A tyrosine on one helix of amidophosphoribosyltransferase from Paenibacillus is the most distinctive residue of the site considered here. Its ring lies between a hydrophobic stretch of leucine and methionine and a charged arginine, facing the second and third helices of a 90-residue minibinder. Every structure and binding effect described here is a computational prediction, not a measurement.

Target sequence: MRGWLAQYKYRGNEKYGALLVSMLSYAYRLLLQEIALSKVTVTERGSFDGVTYVPVSSVRLAERGFNQAEQLAAGLASQHRISLMPLLERREHTEKQSFKTRQQRILSMQEAFITNTSVIEDLTTRWLRGQQRGLDRRMNVVMRILIVDDIYTTGSTINACATVLRNSFLQLGVSVEIYSLTWARS

Starting binder: PDMRLINLLKKYLPLIEQIAEESEDGEDKSMYELSARYLKMLIKHYENGDTGVLPDLKPFLTALGNYAEGVNEKADEVNEKIMKIIDRLM

Folding the sequences together gives this model.
Amino acid sequence: MRGWLAQYKYRGNEKYGALLVSMLSYAYRLLLQEIALSKVTVTERGSFDGVTYVPVSSVRLAERGFNQAEQLAAGLASQHRISLMPLLERREHTEKQSFKTRQQRILSMQEAFITNTSVIEDLTTRWLRGQQRGLDRRMNVVMRILIVDDIYTTGSTINACATVLRNSFLQLGVSVEIYSLTWARS
Amino acid sequence: PDMRLINLLKKYLPLIEQIAEESEDGEDKSMYELSARYLKMLIKHYENGDTGVLPDLKPFLTALGNYAEGVNEKADEVNEKIMKIIDRLM
């Protein structure tokens, strides 16, 4: 079975992914409505400045040939004309340890992810350039990033990714709003 | 104008749930369960006045039909009913 997956992986995943993207697209539109309802200014009702995904380890990527979260993010980004950005990578090697506290588990999870600094710098440059060309200086402007996950990832993984991203943008002096699309499990 | 469509979808929802219940492959089972929950959510939103779900129905039903094609006889039966609904949405 597993060796068989290499030959059929893309075709089967394409139909599987298309179905998931169709559901994700509706969730995305609901998210935009919720954001619009929570904001009082028209300029804060735009879409996202970038879509990223939860990274898979390079070992896992070599074994499987794809990242489901990346596939879903690409489909969503294409359908809604958002920039797909590889903002995160998974750190290659982490020594496995038994964690005694919730805080210890959270810190270990954050260490599992690093940012793609050049991609973040490039996005920041383009975003700031777009702001100067198209916006009234009186408008509140906050960069908005969407993280897409696969159907098996936990909320703690998303929180770790968001924390690492927020810290990286903060180092460039940019505040960001980070959102995610979560899959219903129950 | 589209209450007939929603009633047809409500009629076919149990068939999708049955496919999920009968599925032996874990990924197929999970996908049909997720699809049934998603469809139920769309129907509920439409009945509550959110007609904005209609543009989402066609891509979803098309993708579900393509996923169901050739899986088994029950899934093929559901796919045929779904394709008729998609034709009505055009």

Each design introduces one mutation into the working design, the best binder so far, which is initially the starting sequence.

## Design 1: position 31

The first mutation is M to F at position 31, in helix 2, where methionine rests against target Y16, L19 and L20. Predicted affinity is about the same, and methionine stays. The ring trades target L20 for K15, and the binder shifts, gaining hydrogen bonds to target Y16 and S22 but losing a salt bridge to R29. These changes may offset one another.

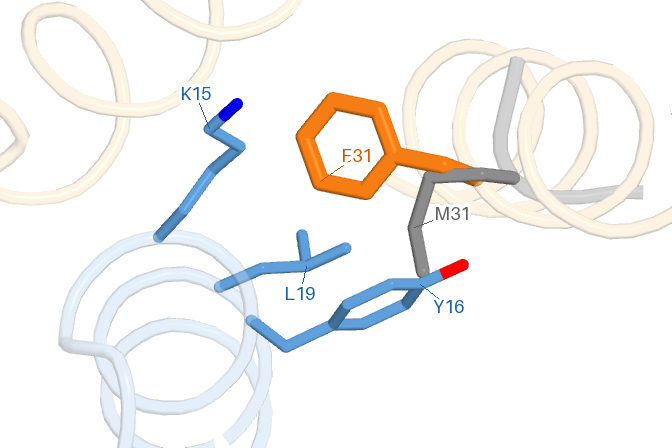
M to F at position 31, with the old binder overlaid on the new pose, the old side chain gray, the new one orange and target K15, Y16 and L19 blue. Here and below, any dashes link polar atoms that lie close in one sampled model; only those that persist from model to model count as bonds in the text.

## Design 2: position 56

In helix 3, D to Y at position 56 replaces an aspartate that contacts target Y26 and forms a salt bridge with R29. The modelled interaction gets stronger, and this becomes the working design. The tyrosine lies against target S25, Y26 and R29, while binder D50 takes over the salt bridge and binder Y38 gains a hydrogen bond to the backbone of target M23. The ring probably adds packing without sacrificing the charge pairing.

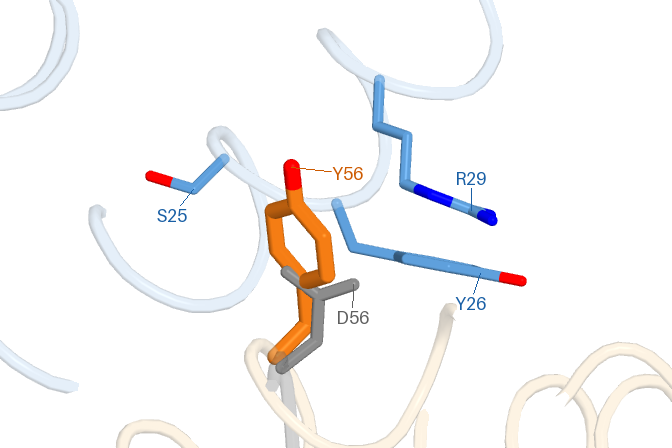
D to Y at position 56, beside target S25, Y26 and R29.

## Design 3: position 67

Further along helix 3, Y to D at position 67 removes a ring that meets target K15, Y16 and L19. The predicted effect is neutral, so tyrosine remains. Aspartate keeps only the Y16 contact, but a new hydrogen bond from binder D28 to that same target residue may compensate.

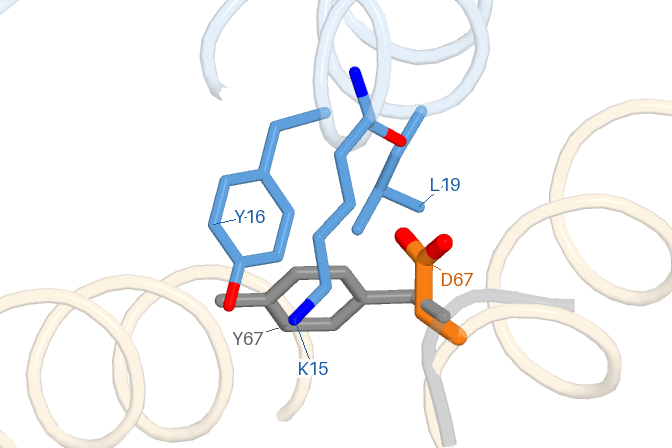
Y to D at position 67, with target K15, Y16 and L19.

## Design 4: position 34

L to P at position 34 alters a helix 2 leucine that touches target M23, I151 and W183. This mutation is expected to reduce affinity sharply and is rejected. Of those partners, proline retains only I151. It also lacks the backbone amide hydrogen used in helical bonding, so it probably strains the helix as well as removing hydrophobic contact.

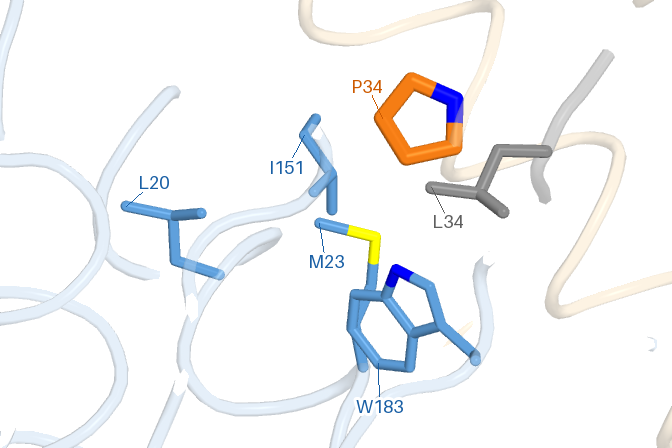
L to P at position 34, among target L20, M23, I151 and W183.

## Design 5: position 42

Another helix 2 leucine, lying against target Y26, is changed by L to M at position 42. Predicted affinity is higher, and the mutation joins Y56 in the working design. Methionine still meets target Y26, and neighbouring binder M41 now reaches target L30, although binder Y38 loses its hydrogen bond to the target backbone. The flexible, unbranched side chain may let this region settle more closely.

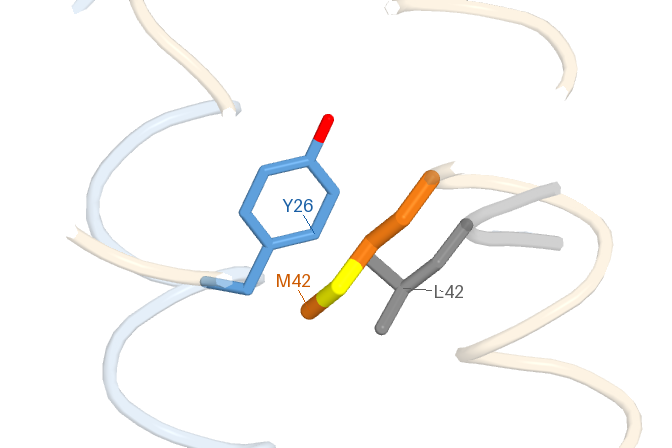
L to M at position 42, next to target Y26.

## Design 6: position 45

H to A at position 45 truncates a helix 2 histidine that hydrogen-bonds to target Y26 and rests against both Y26 and L30. The modelled interaction holds roughly steady, and the working design keeps histidine. Alanine only grazes target Y26, and binder M41 parts from target L30, while binder Y38 picks up target A184. The histidine's hydrogen bond appears dispensable.

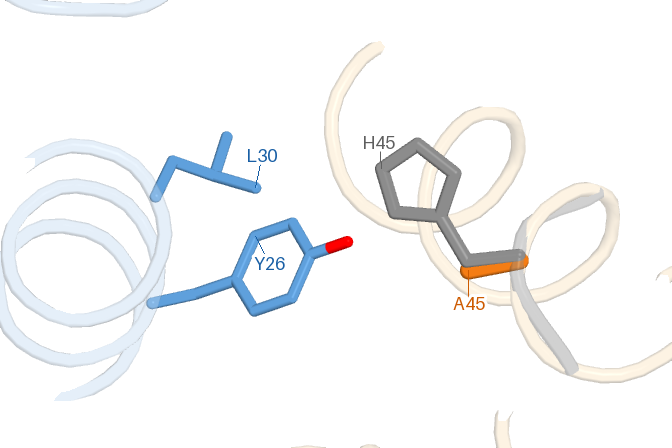
H to A at position 45, with target Y26 and L30.

## Design 7: position 59

In helix 3, P to V at position 59 replaces a proline in marginal contact with target S22. It is expected neither to help nor to hurt, and is not adopted. Valine is just as peripheral. Elsewhere, new contacts between binder Y38 and target A184 may balance packing lost at target A18, Y26 and L30.

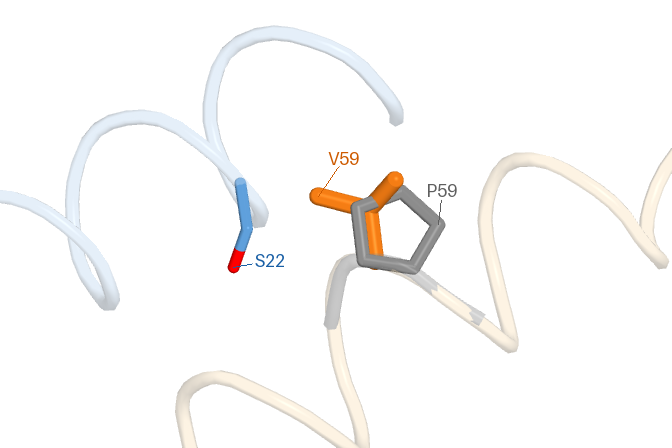
P to V at position 59, near target S22.

## Design 8: position 45

H to I at position 45 puts a branched hydrophobic residue in place of the histidine that engages target Y26 and L30. The predicted effect is negative, so histidine stays. Isoleucine touches target Y26, but the hydrogen bond and the L30 contacts of binder positions 41 and 45 disappear, and the binder moves. Alanine incurs those losses without penalty, so the likelier cause is a poor fit of isoleucine's branched shape.

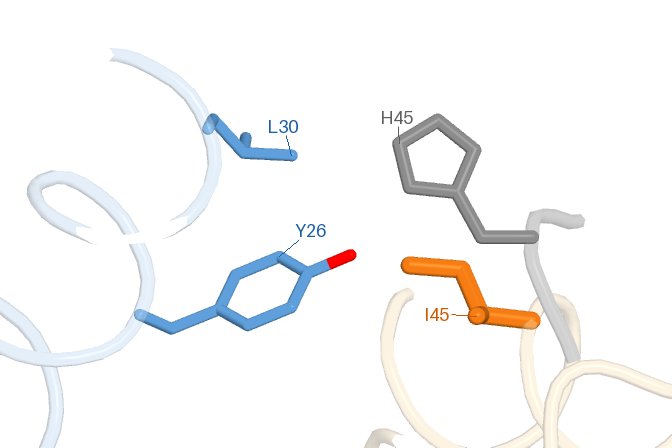
H to I at position 45, beside target Y26 and L30.

## Design 9: position 63

A to W at position 63 greatly enlarges a helix 3 residue that sits against target A18 and L19. Predicted affinity hardly moves, and alanine is retained. Tryptophan reaches target K15 as well, but binder Y67 loses its own contact with that lysine, suggesting that packing is mostly redistributed.

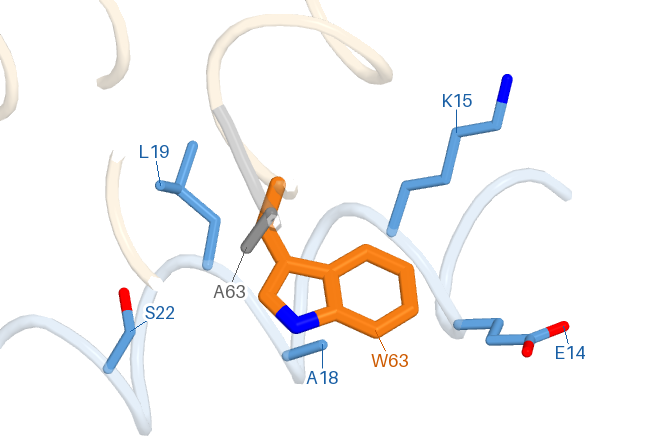
A to W at position 63, with target E14, K15, A18, L19 and S22.

## Design 10: position 35

S to L at position 35 replaces a small helix 2 residue that only brushes target L19 and M23. The modelled interaction gets weaker, and the mutation is dropped. Leucine makes fuller contact with both, and binder D50 gains a hydrogen bond to target Q33. However, binder M31, L34 and F60 lose target L20, W183 and L19, respectively. The added bulk probably crowds its neighbours out of place.

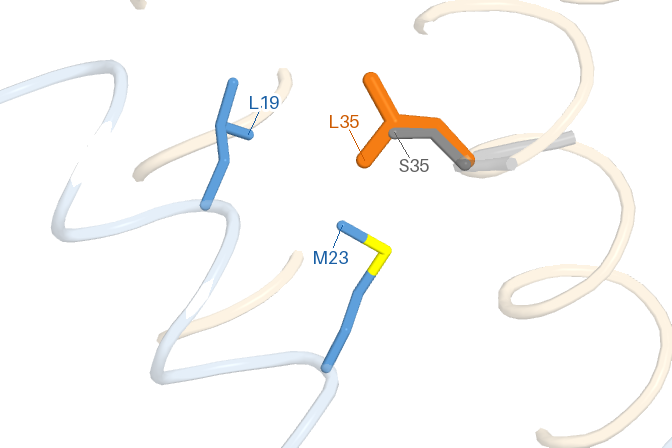
S to L at position 35, facing target L19 and M23.

## Design 11: position 28

D to E at position 28 lengthens an acidic helix 2 residue that has no persistent contact with the target. With predicted affinity essentially unchanged, the working design stands. Glutamate finds no lasting partner either, consistent with a position outside the interface.

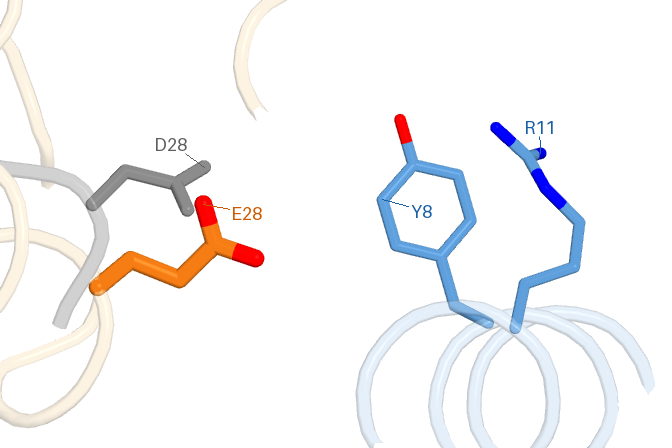
D to E at position 28, with target Y8 and R11.

## Design 12: position 31

M to L at position 31 exchanges the methionine covering target Y16, L19 and L20 for a residue of similar size. The predicted effect is negligible, and methionine remains. Leucine preserves the same partners. Together with the phenylalanine variant, this suggests that the patch accepts several hydrophobic shapes.

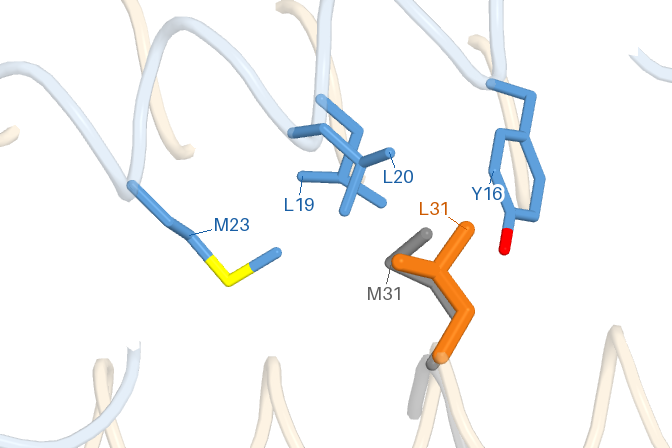
M to L at position 31, among target Y16, L19, L20 and M23.

## Design 13: position 37

R to V at position 37 removes a helix 2 charge with no stable target partner. The modelled interaction is about as strong as before, so the mutation is not carried forward. Valine skims target A184 and S186, and binder Y38 also meets A184, but these peripheral contacts seem to contribute little.

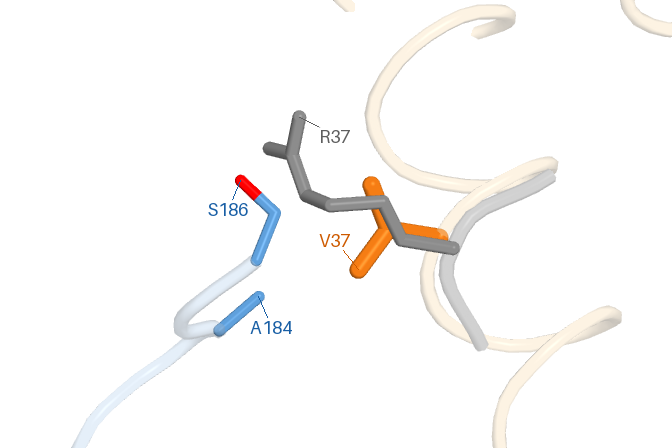
R to V at position 37, near target A184 and S186.

## Design 14: position 63

A to S at position 63 adds a hydroxyl to the alanine beside target A18 and L19. This is expected to leave affinity much as it is, and alanine stays. Serine keeps both contacts. Since tryptophan is also tolerated, the position probably lies at an open edge of the interface.

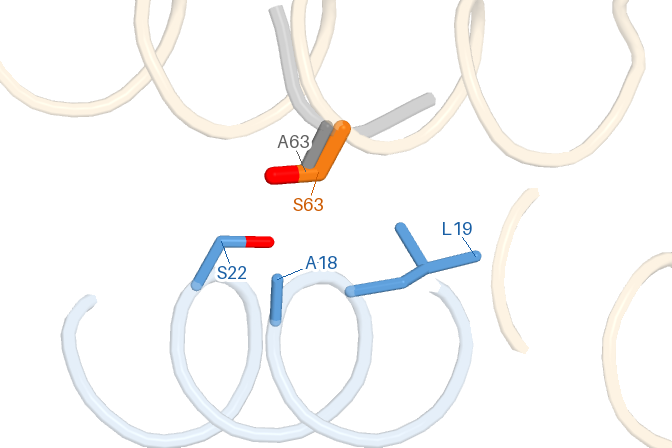
A to S at position 63, with target A18, L19 and S22.

## Design 15: position 60

F to V at position 60 shrinks a helix 3 residue that spans target L19 and M23. Predicted affinity is similar, and the working design keeps phenylalanine. Valine exchanges target L19 for S22 while holding M23, perhaps at little cost because other binder residues still cover L19.

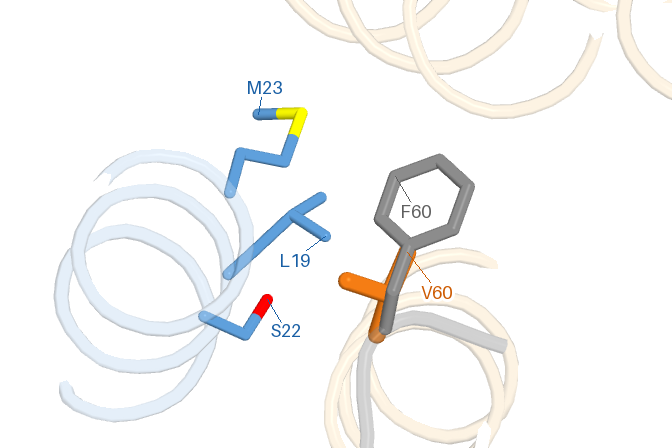
F to V at position 60, beside target L19, S22 and M23.

## The resulting binder

The best design combines D to Y at position 56 with L to M at position 42. Its predicted affinity is much higher than that of the start, and its interface is modelled with confidence.

Final sequence: PDMRLINLLKKYLPLIEQIAEESEDGEDKSMYELSARYLKMMIKHYENGDTGVLPYLKPFLTALGNYAEGVNEKADEVNEKIMKIIDRLM

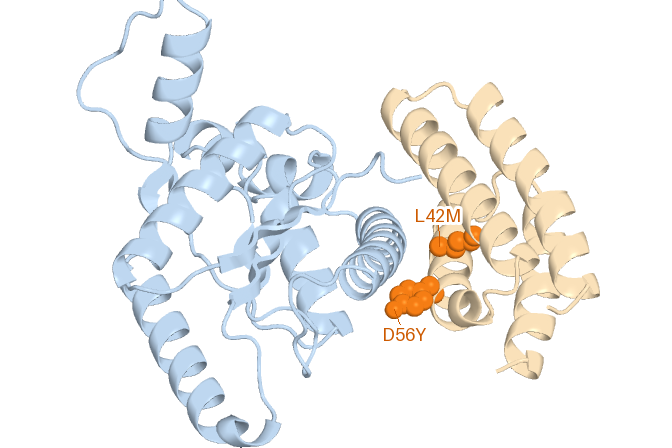
The final complex, with the target pale blue, the binder pale orange and the mutated side chains M42 and Y56 as orange spheres.

The predictions favor a binder that surrounds target Y26, with tyrosine at position 56 and a flexible methionine at 42, supported by binder Y38, M41, H45 and V53. Binder D50 supplies an acidic partner for target R29. Along the target's hydrophobic stretch, binder L34 meets M23 and the nearby loop residue W183, while binder M31, F60, A63, L64 and Y67 gather around target L19. Taken singly, positions 31 and 60 accept other hydrophobic residues, and 63 and 67 tolerate even polar ones.

The mutations expected to hurt all lie in helix 2: above all proline at position 34, but also leucine in place of the small serine at 35, and isoleucine at 45, where histidine or alanine fits. The models thus favor an intact, uncrowded helix 2 and close packing around target Y26 and R29.